The target is a C-type lectin domain-containing protein from the fish group Ovalentaria, possibly just one domain of it. The binding site spans loops, strands and a helical stretch, mixing exposed hydrophobic side chains with acidic ones.

Target sequence: SHNHKYECDVGWQSFQAGCYKLLSEKSDWNVAQKACQKMDANLVSIHTLPEMEFIIRNIKKDLDQVWIGLHDREMQMDFQWTDHTPVIFTFWHPYEPNNFRNTQEDCVSMWGPDARWDDVPCNTSLPFICKKLGTKSDGKPQNQECKQVLNVFFHCICC

Starting antibody Fv: VH: EVQLVQSGAEVKKPGESLKISCQAFGYDFTKFNIEWIRQMPGQGLEWIGLIVPLLSYTNYNENFKGQATLSADKSSSTAYLQWSSLKASDTAMYFCARRVSGPSSAFRSDYWGQGTMVTVSS VL: DVVMTQTPLSLPVTPGEPASISCTSGQSLLHSRGNNYLHWYLQKPGQSPKLLIYKASDRFSGVPDRFSGSGSGTDFTLKISRVEAEDVGVYFCSQTLETPRTFGQGTKLEIK

The two are predicted to dock like this:
Amino acid sequence: SHNHKYECDVGWQSFQAGCYKLLSEKSDWNVAQKACQKMDANLVSIHTLPEMEFIIRNIKKDLDQVWIGLHDREMQMDFQWTDHTPVIFTFWHPYEPNNFRNTQEDCVSMWGPDARWDDVPCNTSLPFICKKLGTKSDGKPQNQECKQVLNVFFHCICC
Amino acid sequence: EVQLVQSGAEVKKPGESLKISCQAFGYDFTKFNIEWIRQMPGQGLEWIGLIVPLLSYTNYNENFKGQATLSADKSSSTAYLQWSSLKASDTAMYFCARRVSGPSSAFRSDYWGQGTMVTVSS
Amino acid sequence: DVVMTQTPLSLPVTPGEPASISCTSGQSLLHSRGNNYLHWYLQKPGQSPKLLIYKASDRFSGVPDRFSGSGSGTDFTLKISRVEAEDVGVYFCSQTLETPRTFGQGTKLEIK
């Protein structure tokens, strides 16, 4: 079949069409997102249970808390990924998100031994995970439908 | 009502293995975690580890890695603790407990099983 | 590992009198949302531990109001305003902020 896998830059780990990297330096959420953008990536978006399992087991591992790309900074309780992909899958802690104190926790981290999600103040200093699309290993150009979907969504639907 | 029901007491010899069950009732098993804690005779409580049943994701106390194995069966709402190569010093009461994760709960354990006494002797 | 230290380890009490148990953590347990990740349990004779107080000061459902918790950071106290015979058992504090979860040594409360 069409099964040459996407390749990732050195230091990035592959899952499906995506590439993932943990950045151990701690920073606030905005600085983390900008750092990912300098590498042509975004803070990680997570769309399926298998992707969540991959991240927990292979990328986050033993760290207690890490930033992900989910936020409601534009409108309270309207959570969005920084890469503008749809929010379909969630993995919140029980009773979360609860908008503690109504305004101050607009950014989302994975936290605790079960790695469920929690809204926290965006100025909290945490390590973070970046995600970007891989490149095809055989060097063949992607068609325009793939690039157009990639420009709107991180995941490639024509893989 | 929330209830955790553990399997019955066991008498074992050194070198044998152990498998204890913890069946959950009265809540959605996949939305909460199960942790395991042991209490040796006349001593305090020692955390073994935790399982996230939805993912079968486990987190162990380093002291028990390689000895303890946690698993869960979502279809039967049952968590398991397996212990390889028991020693006499593993004689203890073993508890499962439901752990409510996150900052709202502060990761408290709100309901505990009745305990399973395991005696390891020659 | 976060060391949890309880005092006293043995607490004989005359019925109707107050009792106080101290728990000290090797590091601050104050964290997200201003919560203390410190909990108190009672293990009555022959029973499993049962939750009394969570987040240092919140009583769990069904716990009598004679039990109260206080403290923040590293120093915590459980108080029983008037001890009753049914309060006999071992009291444990526990932290849930750091992995592995750890417990105090226990305080055995007995009726004189």

All structures and binding effects here come from computation, not measurement. Binder residues are marked HC (heavy chain) or LC (light chain), and unmarked residues belong to the target. Numbering runs sequentially along each chain. Each design is compared with the reference, the best design so far, initially the starting Fv.

## Design 1

Q: Keep, cut or indifferent: HC asparagine 59 to histidine, HC arginine 99 to tryptophan and HC glycine 102 to threonine?

A: Cut; predicted binding worsens sharply. In the reference, HC Asn59 rests against Pro113, HC Arg99 grazes it, and the HC Gly102 backbone hydrogen-bonds to His93. The variant cannot be placed reliably on the target, and no single substitution can be blamed.

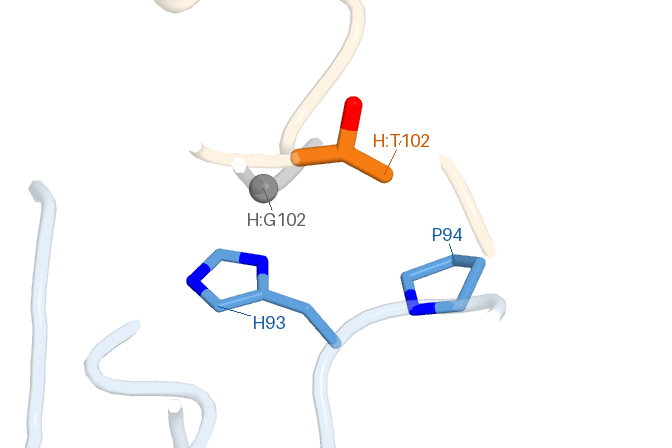
HC glycine 102 to threonine near His93 and Pro94, with the old residue gray, the new orange and the target blue. These views use one predicted model apiece and draw its polar contacts as dashes; only those that persist from model to model count as bonds in the text.

## Design 2

Q: What is your verdict on HC tyrosine 57 to lysine, HC glycine 102 to tyrosine and HC serine 104 to asparagine: tighter, looser or the same?

A: Much looser, by prediction. HC Tyr57 originally touches Ile56, while HC Ser104 hydrogen-bonds to Glu96 and Asn98. The new contacts are uncertain, but both hydrophobic packing and polar bonding may suffer.

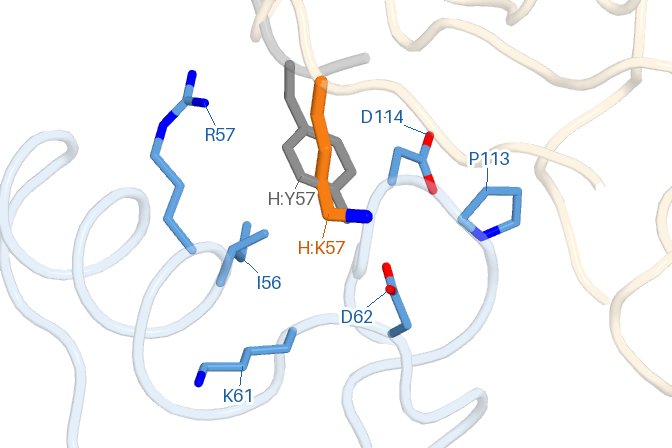
HC tyrosine 57 to lysine near Ile56, Arg57 and Pro113.

## Design 3

Q: How would you rate HC phenylalanine 107 to isoleucine?

A: Harmful, the model suggests. The phenylalanine ring lies against His93, Trp111, Gly112 and Pro113. Isoleucine, branched close to the backbone, may fit this surface poorly, though no dependable structure confirms that.

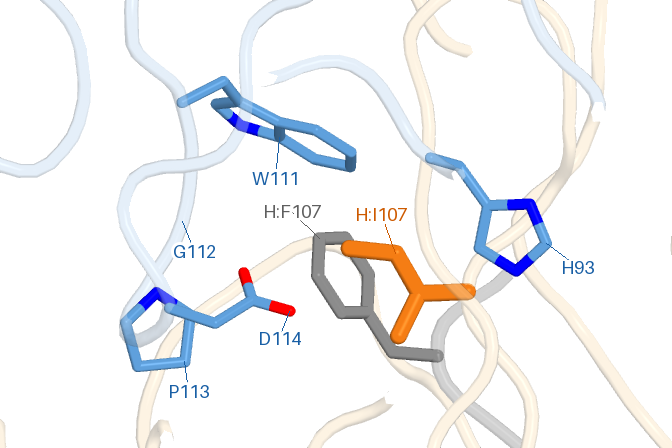
HC phenylalanine 107 to isoleucine beside His93, Trp111 and Pro113.

## Design 4

Q: Do HC leucine 54 to methionine, HC tyrosine 57 to histidine and HC phenylalanine 107 to valine strengthen the hold?

A: No, predicted binding gets weaker. HC Leu54 normally meets Leu49 and Phe91, and the new arrangement is unresolved. Valine at HC 107 shares isoleucine's early branching and perhaps its problem, but the other substitutions could also contribute.

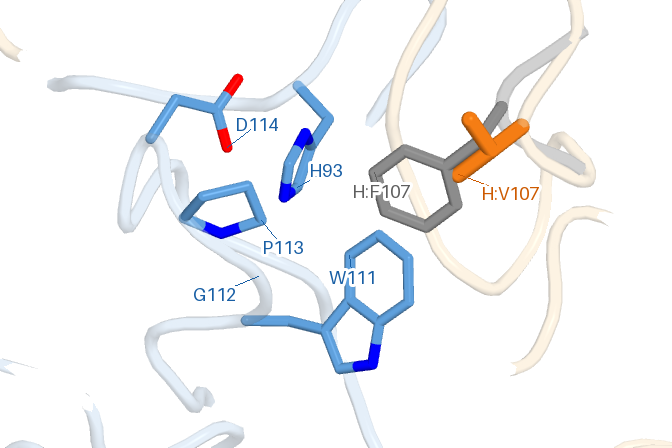
HC phenylalanine 107 to valine beside His93, Trp111 and Pro113.

## Design 5

Q: Could HC arginine 99 to methionine, HC serine 101 to asparagine and LC threonine 99 to tyrosine give a tighter hold?

A: No, a far looser hold is expected. HC Arg99 and LC Thr99 only brush Pro113, whereas HC Ser101 hydrogen-bonds to His93 and Asp114. Losing that small hydroxyl is a plausible cause, although the variant's contacts are unknown.

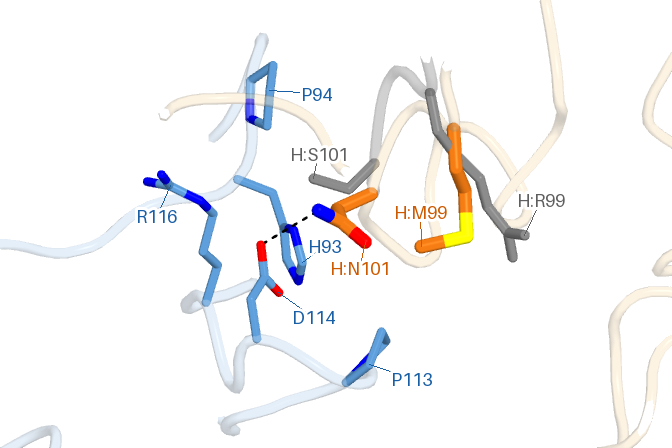
HC serine 101 to asparagine and HC arginine 99 to methionine near His93, Pro113 and Asp114.

## Design 6

Q: What is your call on HC glycine 102 to tyrosine alone: keep, cut or indifferent?

A: Cut; computed binding falls steeply, and no convincing complex emerges. Glycine's flexibility and lack of a side chain probably let its backbone reach His93. That would also fit designs 1 and 2.

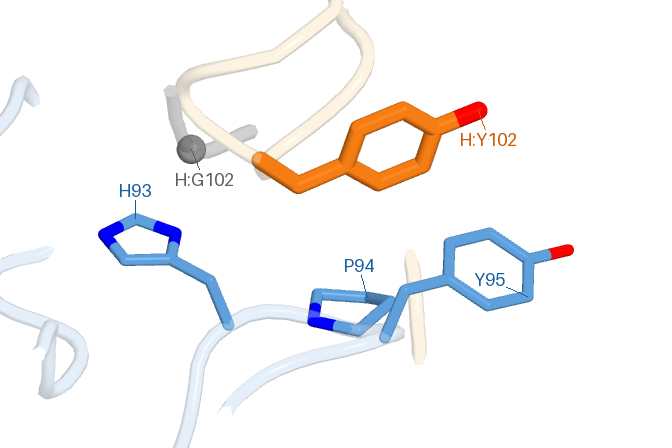
HC glycine 102 to tyrosine near His93, Pro94 and Tyr95.

## Design 7

Q: Tighter, looser or the same with HC phenylalanine 107 to histidine, LC histidine 31 to valine and LC arginine 33 to phenylalanine?

A: Far looser in the model, with no trustworthy placement. In the reference, LC His31 touches Trp111, and LC Arg33 forms salt bridges with Glu96, Glu105, Asp118 and Asp119. Phenylalanine cannot replace that charge, which may explain part of the loss.

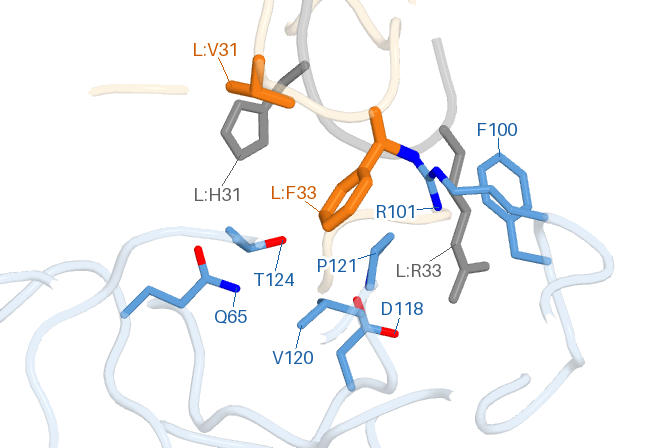
LC arginine 33 to phenylalanine and LC histidine 31 to valine near Phe100, Asp118 and Val120.

## Design 8

Q: How do you rate HC threonine 30 to isoleucine, HC leucine 55 to isoleucine and HC serine 105 to threonine?

A: Most likely neutral for predicted binding, so the reference stays. HC 30 and HC 55 keep their hydrogen bonds to Arg116 and Arg57, respectively; these use the backbone, which may explain the tolerance. HC Ile55 trades Phe91 for Glu53, HC Thr105 reaches Tyr95, and HC Asn59 gains a hydrogen bond to Pro113, without net benefit.

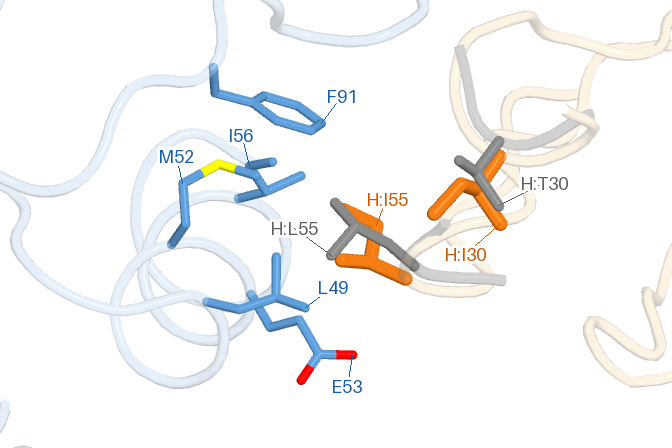
HC leucine 55 to isoleucine and HC threonine 30 to isoleucine, with Leu49, Glu53 and Phe91.

## Design 9

Q: Do HC leucine 55 to tryptophan, HC tyrosine 57 to tryptophan and HC phenylalanine 107 to valine strengthen binding?

A: No, modelled binding weakens and the geometry becomes uncertain. The tryptophans may crowd Leu49, Phe91 and Ile56, where the smaller originals sit, or valine may again suit the Trp111 surface poorly.

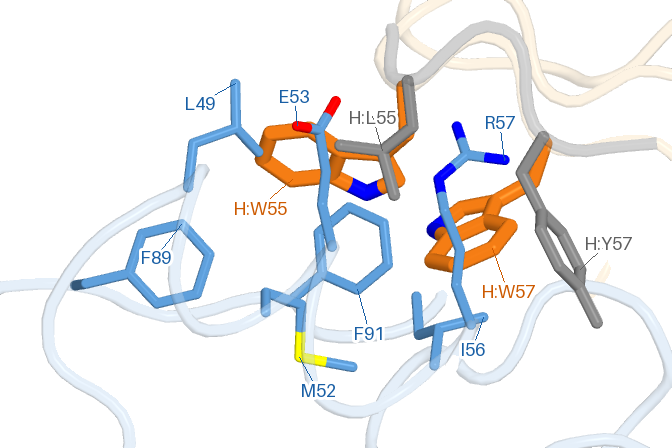
HC leucine 55 and HC tyrosine 57 to tryptophan, overlaid on the reference pose near Leu49, Ile56 and Phe91.

## Design 10

Q: Could HC leucine 55 to proline, HC serine 101 to asparagine and HC proline 103 to threonine tighten the hold?

A: No, the predicted hold is much looser. HC Pro103 ordinarily nestles among His93, Glu96, Trp111 and Asp118. Removing one proline and adding another could reshape both loops, though there is no reliable complex to inspect.

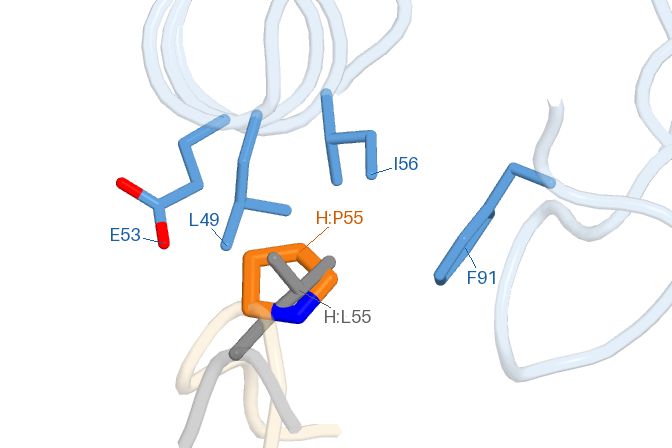
HC leucine 55 to proline near Leu49, Ile56 and Phe91.

## Design 11

Q: Keep, cut or indifferent: HC leucine 54 to tryptophan?

A: Cut; expected binding is far worse. Leucine fits against Leu49 and Phe91, while the tryptophan variant finds no clear placement. Both residues are hydrophobic, so excess bulk is the likely problem.

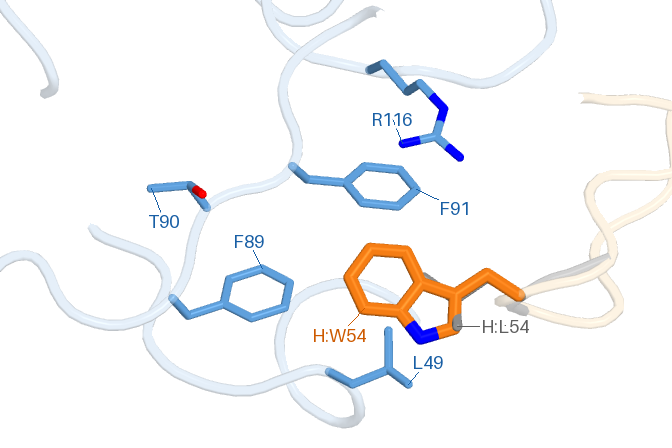
HC leucine 54 to tryptophan near Leu49, Phe91 and Arg116.

## Design 12

Q: Your verdict on LC tyrosine 37 to phenylalanine: tighter, looser or the same?

A: Looser, as computed. LC Tyr37 leans against Trp111, and phenylalanine removes only its hydroxyl. The old contact does not explain the loss, and the new contacts are unresolved.

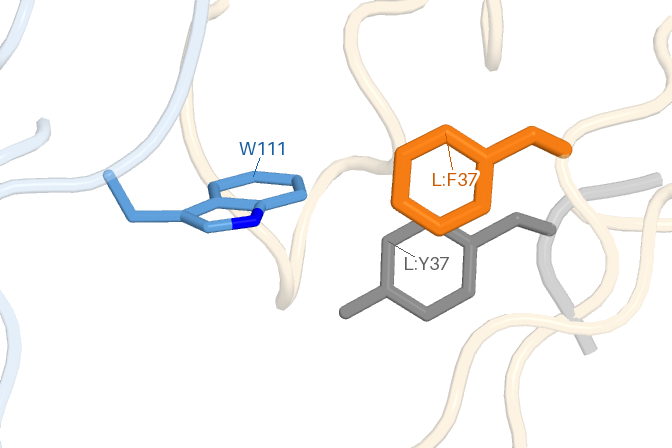
LC tyrosine 37 to phenylalanine beside Trp111.

## Design 13

Q: How would you rate HC serine 56 to glutamine, HC phenylalanine 107 to leucine and LC tyrosine 37 to phenylalanine?

A: Beneficial, by prediction; all three enter the new reference. HC Leu107 retains only the Trp111 contact, LC Phe37 also meets Trp111, and HC Gln56 has no steady partner where serine grazed Arg57. Elsewhere, HC Leu55 exchanges Leu49 for Ile56 and Asp114, and HC Val100 gains Tyr95, while HC Asn33 and HC Asn59 lose packing against Asp114 and Pro113, respectively.

The interface may settle differently, but no substitution earns individual credit. Since LC Phe37 is unfavorable alone, its partners either outweigh it or change its effect.

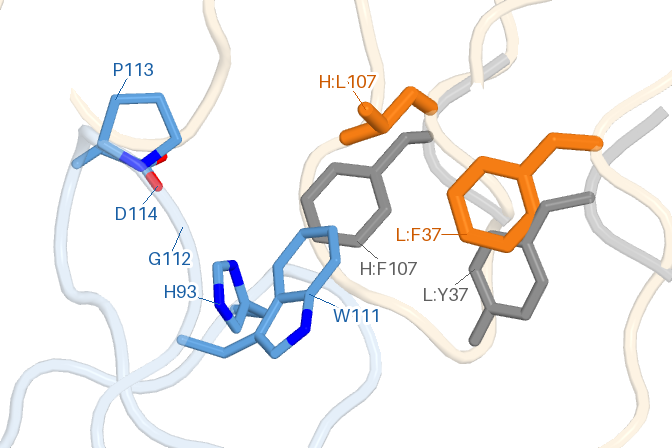
HC phenylalanine 107 to leucine and LC tyrosine 37 to phenylalanine near His93, Trp111 and Pro113.

## Design 14

Q: Does HC leucine 54 to isoleucine strengthen the hold?

A: Yes, predicted binding strengthens, and the substitution is kept. Isoleucine touches Leu49 and Phe91 just as leucine does, while LC Arg33 loses its salt bridge to Glu105. These contacts do not explain the gain; a better shape match is one possibility.

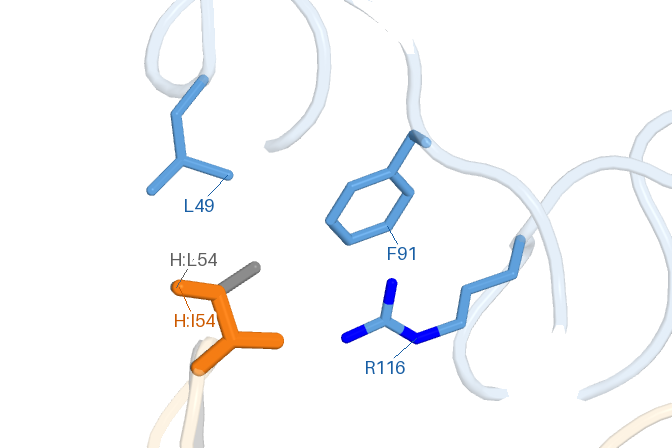
HC leucine 54 to isoleucine near Leu49, Phe91 and Arg116.

## What this target wants

Design 14 is the best overall, carrying HC Ile54, HC Gln56, HC Leu107 and LC Phe37. It is predicted to bind far better than the start, with moderate confidence in its interface.

Final sequence: VH: EVQLVQSGAEVKKPGESLKISCQAFGYDFTKFNIEWIRQMPGQGLEWIGLIVPILQYTNYNENFKGQATLSADKSSSTAYLQWSSLKASDTAMYFCARRVSGPSSALRSDYWGQGTMVTVSS VL: DVVMTQTPLSLPVTPGEPASISCTSGQSLLHSRGNNFLHWYLQKPGQSPKLLIYKASDRFSGVPDRFSGSGSGTDFTLKISRVEAEDVGVYFCSQTLETPRTFGQGTKLEIK

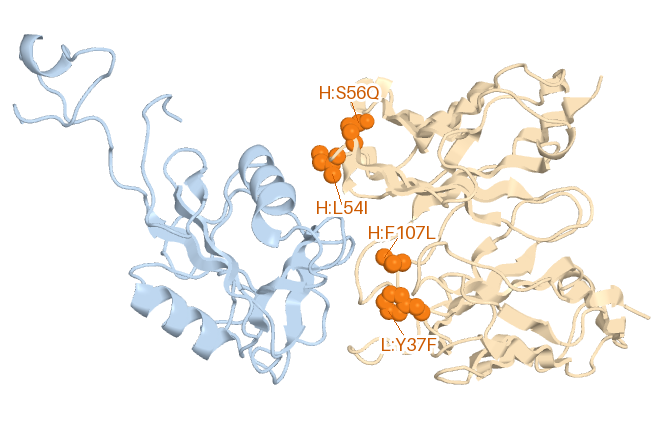
The final complex, with the target pale blue, the binder pale orange and the substituted side chains as orange spheres.

The predictions favor a compact HC CDR3 tip: HC Ser101, HC Gly102 and HC Ser104 for hydrogen bonds around His93, Asp114 and Glu96, with HC Pro103 against Trp111 and Asp118. They also favor hydrophobic cover for Trp111 from HC Leu107 and LC Phe37, a pairing tested only alongside HC Gln56. A medium aliphatic side chain at HC 54, preferably isoleucine, suits Leu49 and Phe91, and a positive charge at LC 33 complements Asp118.

They disfavor bulky aromatics at HC 54 or HC 102, isoleucine and possibly valine at HC 107, and removing the LC Tyr37 hydroxyl on its own.